The starting design is a 71-residue helical minibinder set against an ArpU family transcriptional regulator from Lactobacillaceae.

Target: MTETTDNLSLFPEVDEQATIKKVTSFFKVTFPKMVRYSGRSITNLQSPVISDMPGVKNVENNADRRIVQRLTAENVVEQTMKALNVCDSISQTIIKKLYLSDHRVYDFQIWKEIGYQERRYYYYKNRALLAFADYYMLDDLHEFQEPKKLQV

Starting binder: SEEELEEFIVLLADILGEEDEDLGQDFATSVYRLYKSGMSEEAAYSAAVYLFREKMAKYAAEQEEEEEDDQ

In silico complex, binder last:
């Protein structure tokens, strides 16, 4: 009787494991691609110059589409850094070292450096990825559980 | 030294990671975990080489299978 009004709130239940996988894929695949399309270096993501929306006026041909694609990629990079900067310091440290370095960084190196045991490190790594999804505004990186109905 | 062992682990993991990023990450975690379980540095070097060769051989076998399908 009441299923339409109860579970359609603004905050449906998150599938944490699927969300972590989606955020991981974003950092491994989507974000590096956007960095390349934006013309940036992964090591130079702290630029303050791209905060304002560029004036994309008219896209009338393929050359204009490349300009729009570049500006779109720059916006993804900017919004990624904004979301990351809202995360707590441990989350920023883990994500920056793991995904924003110019070389591969291994999990054991990070947990050794921050002084965590392996299990504690993976707990905070997972929390960092979930928190990033909460703050990223250009796309919904959450996966949601299917609504669970009461069984009779 | 422990630092030298860790640099060796990273070196081998980087090589594996050129083939498959997850492979390098899994390798590094596995060897480091073995070392921290009480293994001597000498044994850990040996375990790293053994595990590296095993993962490279498995990867190479998978590549040969794919190439046969292409030909």
């Amino acid at each position: 009787m009441t299923e339409t009004t109860d579970n359609l709130s603004l905050f449906p239940e998150v599938d944490e494991q699927a969300t972590i996988k989606k955020v991981t894929s974003f950092f491994k695949v989507t974000f590096p691609k956007m960095v390349r399309y934006s013309g940036r270096s992964i090591t130079n993501l702290q630029s303050p110059v791209i905060s304002d929306m560029p004036g994309v006026k008219n896209v009338e041909n393929n050359a204009d589409r490349r300009i729009v694609q570049r500006l779109t990629a720059e916006n993804v990079v900017e919004q990624t850094m904004k979301a990351l900067n809202v995360c707590d310091s441990i989350s920023q440290t883990i994500i920056k070292k793991l995904y924003l370095s110019d070389h591969r960084v291994y999990d054991f190196q990070i947990w050794k450096e921050i002084g965590y045991q392996e299990r504690r490190y993976y707990y905070y790594k997972n929390r960092a990825l979930l928190a990033f999804a909460d703050y990223y505004m250009l796309d919904d990186l959450h996966e949601f559980q299917e609504p669970k109905k009461l069984q009779v | 030294s422990e630092e030298e062992l860790e640099e060796f682990i990273v070196l081998l993991a980087d090589i594996l990671g050129e083939e498959d990023e997850d492979l390098g990450q899994d390798f590094a975690t596995s060897v480091y975990r073995l070392y921290k379980s009480g293994m001597s540095e000498e044994a850990a070097y040996s375990a790293a080489v053994y595990l590296f060769r095993e993962k490279m051989a498995k990867y190479a076998a998978e590549q040969e299978e794919e190439e046969e399908d292409d030909q």

The binder's first two helices meet the target around Tyr106, in a loop, and Phe108, in the adjoining helix. Binder residues Glu6, Asp22 and Arg33 form salt bridges with target Lys112, Lys28 and Glu118, respectively. All structures here are computed models, and all outcomes are predictions drawn from them rather than measurements. Each round mutates the reference, the best binder so far.

## Round 1

Q: Do A13V and Y32V together raise, lower or preserve predicted binding?

A: They lower it sharply. In the reference, Ala13 lies against target Tyr106, and Tyr32 against target Phe108 and Trp111. The variant cannot be placed reliably. Valine may crowd the first site or underfill the second, but the pair hides which matters.

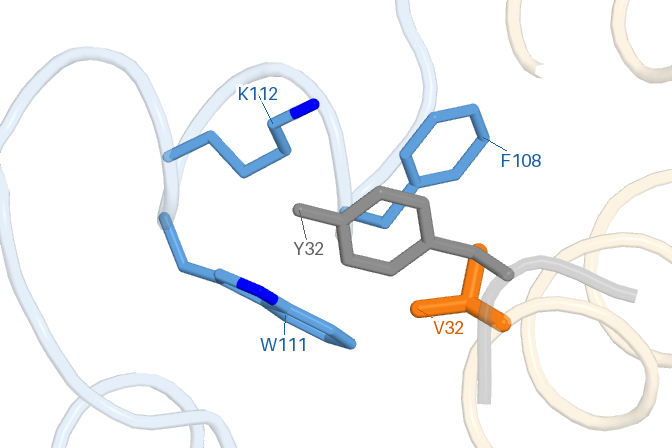
Y32V beside target Phe108, Trp111 and Lys112, with the old side chain gray, the new one orange and the target blue. These views use one predicted model apiece and draw its polar contacts as dashes; the text goes by what most predictions agree on, which may be fewer bonds.

## Round 2

Q: Is it correct that E6R outperforms the reference?

A: No, it is predicted to underperform. Arginine still rests against target Phe108 and Lys112, but Glu6's salt bridge to that lysine gives way to neighboring positive charges, the likely cost. Binder Gln25 also stops packing against target Asp107.

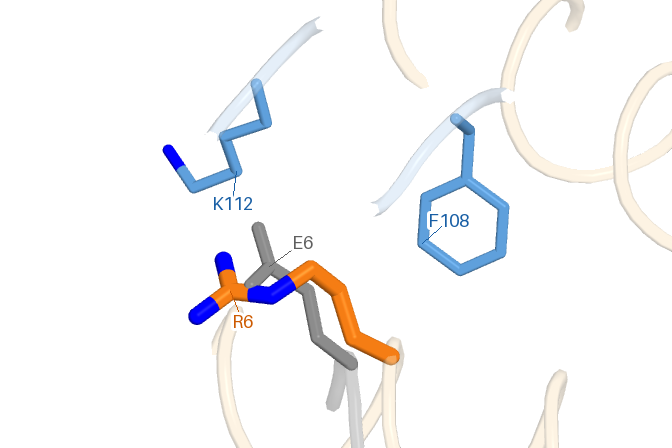
E6R with target Phe108 and Lys112.

## Round 3

Q: Is V10N beneficial, detrimental or neutral?

A: Strongly detrimental, by prediction. Val10, on helix 1, nestles against target Tyr106 and Phe108. Asparagine only grazes them and Gln109, and Gln25 again loses its packing with target Asp107. A polar amide seems a poor partner for these rings.

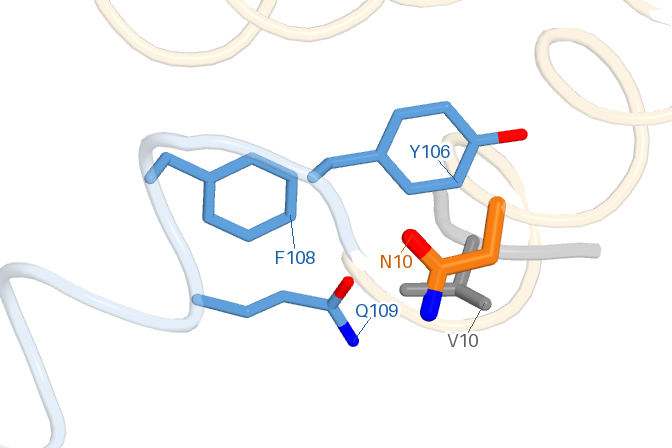
V10N with target Tyr106, Phe108 and Gln109.

## Round 4

Q: Would adopting V10H with Q25H improve our binder?

A: No, a large predicted setback, with no dependable binding arrangement. The mutations replace both Val10's greasy contact and Gln25, which hydrogen-bonds to the backbone of target Asp107. Rigid histidine rings may suit neither site, though their effects cannot be separated.

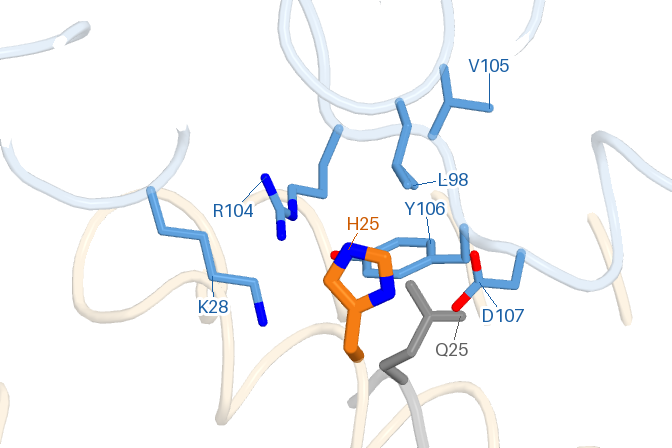
Q25H with target residues including Val105, Tyr106 and Asp107.

## Round 5

Q: Is V10F positive, negative or null for affinity?

A: Strongly negative, most likely, and the model finds no convincing complex. Phenylalanine is hydrophobic like valine but much larger. Taken with asparagine and histidine, it suggests that the space beside target Tyr106 and Phe108 needs something both nonpolar and compact.

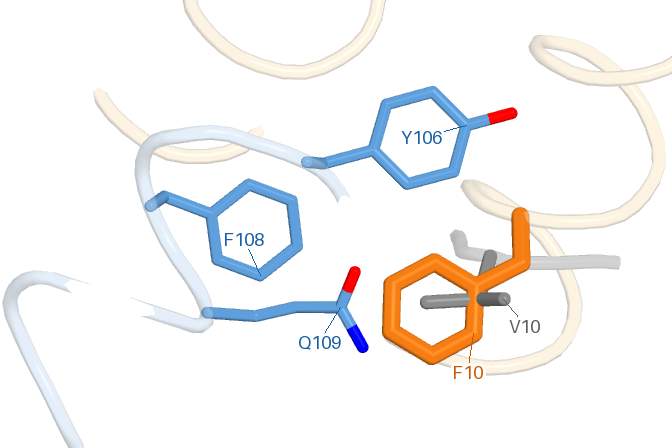
V10F with target Tyr106, Phe108 and Gln109.

## Round 6

Q: Does G17A give a better, worse or equivalent binder?

A: A better one, as modeled. Gly17, on helix 1, scarcely reaches target Arg104, whereas alanine's methyl group packs against it. Alanine also favors a helix more than glycine does, so both effects may help. G17A joins the reference.

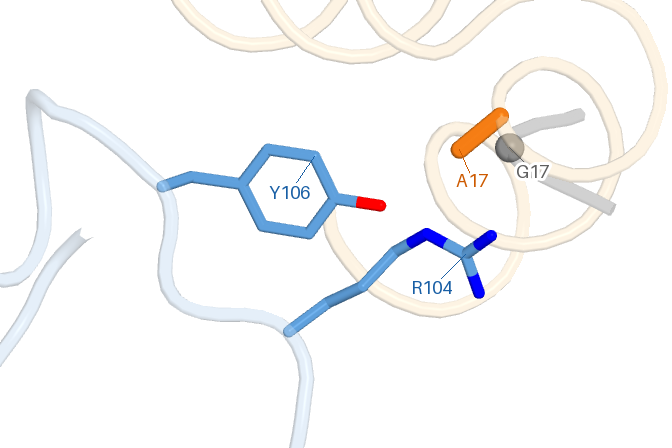
G17A with target Arg104 and Tyr106.

## Round 7

Q: Does E66S raise, lower or preserve predicted binding?

A: It roughly preserves it. Neither glutamate nor serine at this helix 3 position keeps contact with the target, so the lost charge probably matters little. The reference stands.

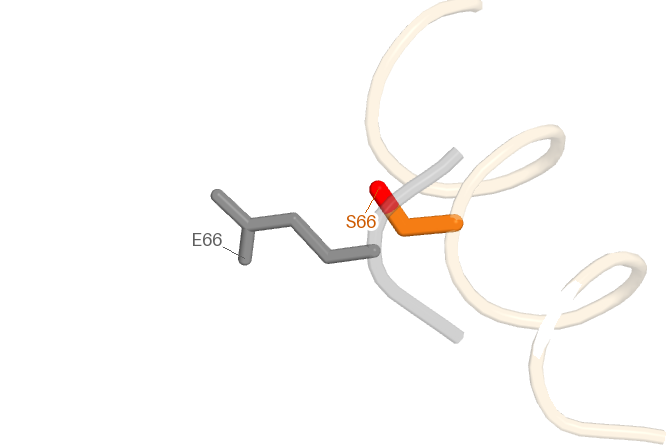
E66S, with no target residue near enough to draw.

## Round 8

Q: Is it correct that Q25S outperforms the reference?

A: No, it is predicted to fall short. From helix 2, the reference's Gln25 hydrogen-bonds to the backbones of target Val105 and Asp107 and leans on Tyr106. Serine merely brushes Tyr106. It is still polar, but apparently too short to reach the backbone.

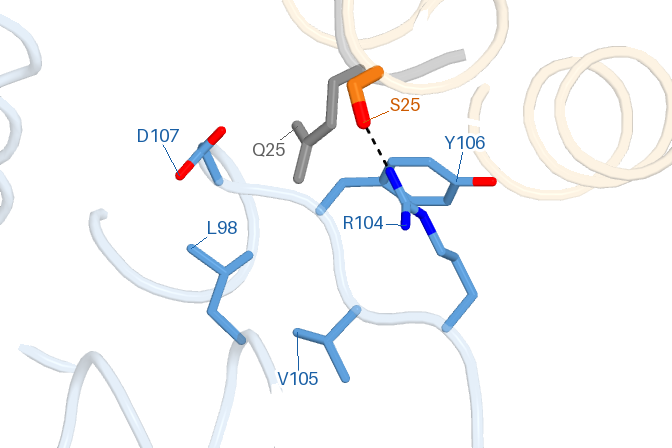
Q25S with target residues including Val105, Tyr106 and Asp107.

## Round 9

Q: Is A44V with E68D beneficial, detrimental or neutral?

A: About neutral, by prediction. Both positions lie on helix 3 and make no lasting target contact before or after, which fits the outcome. Neither mutation is kept.

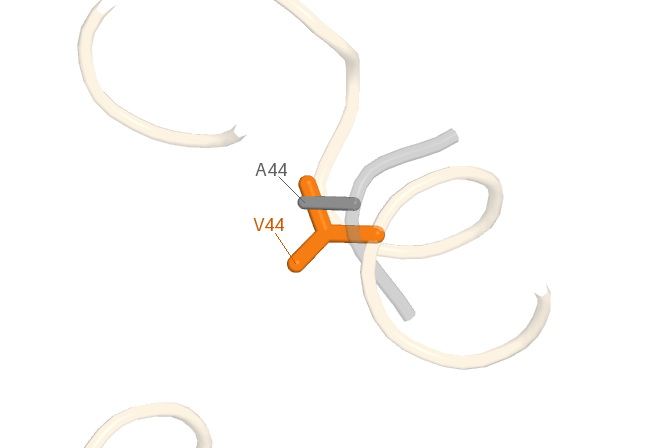
A44V, with no target residue close enough to show.

## Round 10

Q: Would adopting E6N with Y32L improve our binder?

A: No, a large predicted setback. Both new residues still touch target Phe108, but Asn6 loses the salt bridge and packing with Lys112, and Leu32 loses Trp111. Binder Arg33 gains packing against target Glu118, evidently too little to offset those losses.

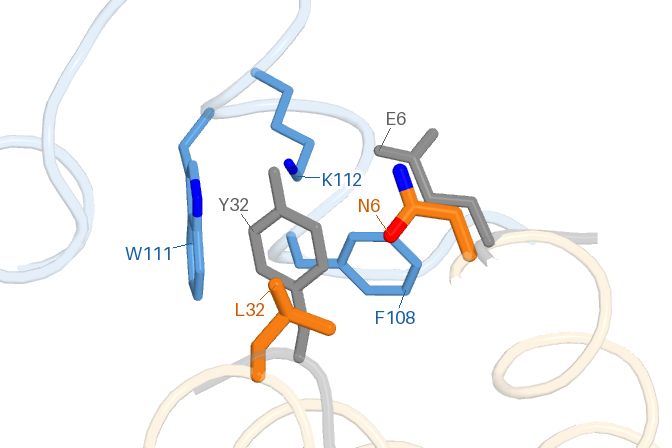
Y32L and E6N with target Phe108, Trp111 and Lys112.

## Round 11

Q: Is E21R positive, negative or null for affinity?

A: Negative, most likely. Glu21, on helix 2, only skims target Lys28 and Arg104, and arginine skims just Lys28, while binder Tyr32 gains contact with target Lys112. These contacts do not explain the decline, though added positive charge near two basic residues might.

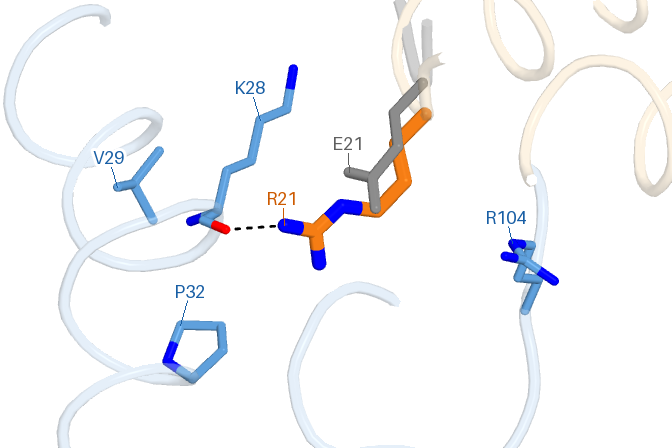
E21R with target Lys28, Val29, Pro32 and Arg104.

## Round 12

Q: Does E6K with Y32H give a better, worse or equivalent binder?

A: A far worse one, as modeled, with no trustworthy placement on the target. Lysine reverses the charge that paired with target Lys112, and histidine offers Phe108 and Trp111 a smaller, more polar ring. Either could be responsible.

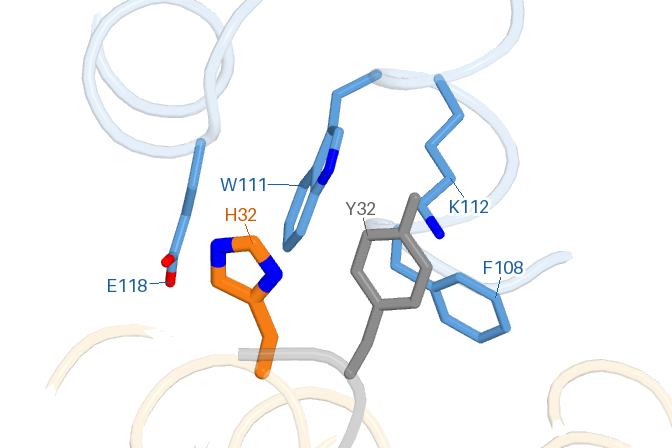
Y32H with target Phe108, Trp111, Lys112 and Glu118.

## Round 13

Q: Do E21P and K36E together raise, lower or preserve predicted binding?

A: They raise it. Lys36, on helix 2, has no steady partner, but Glu36 hydrogen-bonds to target Trp111, whose ring NH suits a carboxylate. Pro21 only grazes target Arg104, though it may steady the start of its helix. Binder Gln25 trades its bond to target Val105's backbone for another to Asp107. Neither mutation can take sole credit, and both join the reference.

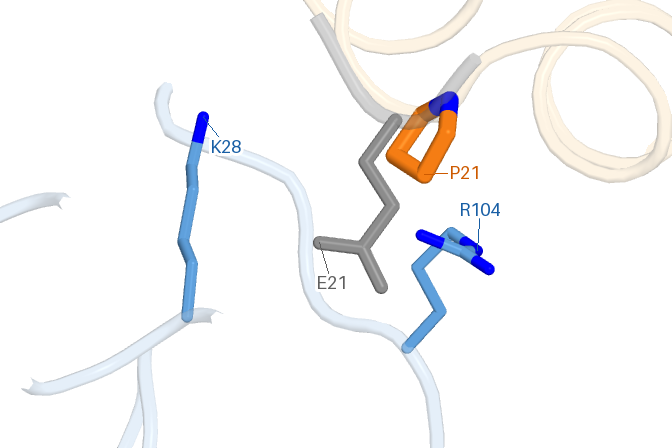
E21P with target Lys28 and Arg104.

## Round 14

Q: Is it correct that D22Q with Y32L outperforms the reference?

A: No, it is predicted to do far worse. Uncharged Gln22 loses Asp22's salt bridge to target Lys28. Leu32 still meets target Phe108 and Trp111, but Glu36's bond to Trp111 disappears. Gln25 also gives up packing and a hydrogen bond with target Asp107, regaining Val105's backbone. The damage may come from either mutation or both.

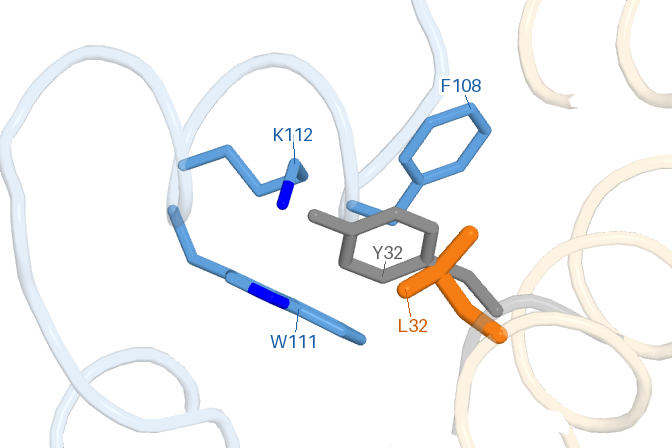
Y32L with target Phe108, Trp111 and Lys112.

## Round 15

Q: Is I9E with D22E beneficial, detrimental or neutral?

A: Strongly detrimental, by prediction, and the binding arrangement becomes uncertain. I9E puts a charge where isoleucine covers target Phe108, while D22E keeps the charge facing target Lys28 but lengthens the side chain. Chemistry points to I9E, although neither is tested alone.

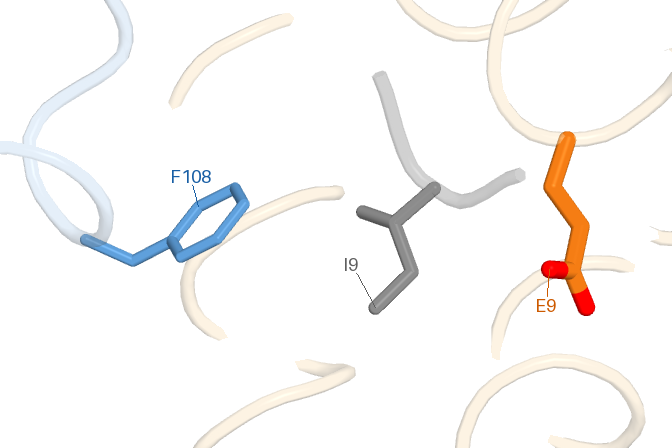
I9E with target Phe108, the variant laid onto the earlier design's pose.

## Round 16

Q: Would adopting Q25A improve our binder?

A: No, a predicted setback. Alanine loses Gln25's hydrogen bonds and packing with target Asp107 and hardly reaches Tyr106. As with serine, the side chain seems too short to bridge the gap.

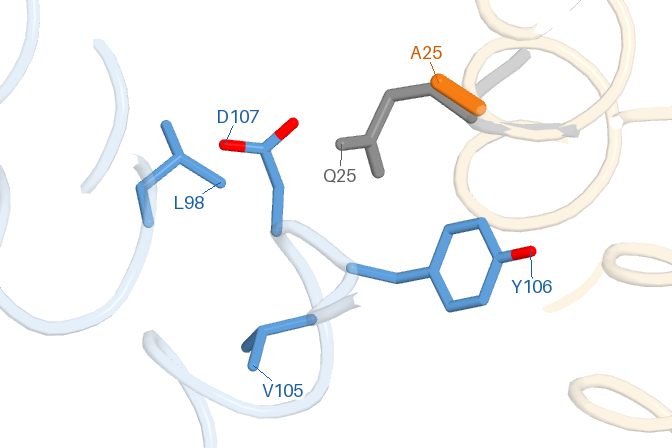
Q25A with target Leu98, Val105, Tyr106 and Asp107.

## The final design

The best design comes from round 13 and carries G17A, E21P and K36E. It is predicted to bind far better than the start, with a confidently modeled interface.

Final binder: SEEELEEFIVLLADILAEEDPDLGQDFATSVYRLYESGMSEEAAYSAAVYLFREKMAKYAAEQEEEEEDDQ

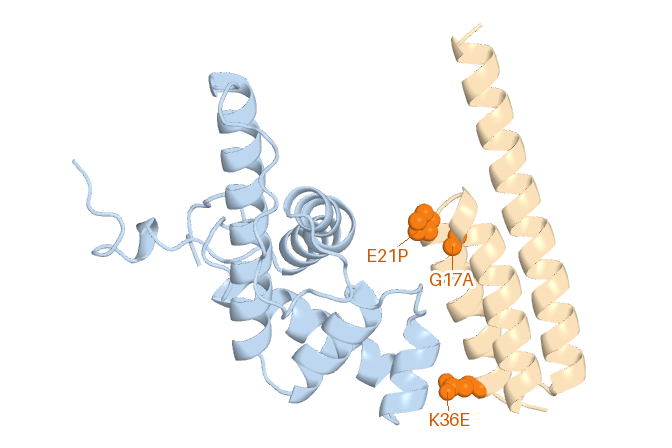
The final complex, with the target pale blue, the binder pale orange and the mutated side chains as orange spheres.

The predictions favor a binder that covers target Tyr106 and Phe108 with close-fitting nonpolar residues: Ile9, Ala13, Ala28 and especially the compact Val10. Tyr32 spans target Phe108 and Trp111, and every variant replacing it fares far worse, though always alongside another mutation. Alanine is preferred to glycine at binder position 17, against target Arg104.

Around this core, they favor a long polar side chain, Gln25, reaching target Asp107, and acidic residues facing the target's lysines: Glu2 and Glu6 at Lys112, and Asp22 at Lys28. Pro21 and Glu36 are supported as a pair. The final model also links binder Asp14, Thr29 and Arg33 to target Tyr106, Tyr122 and Glu118, respectively, though these positions go untested.

The changes to avoid, by these predictions, are polar or bulky residues at binder position 10, short ones at 25, and positive charge at 6 or 21. The mutations tried on helix 3, away from the target, offer little either way.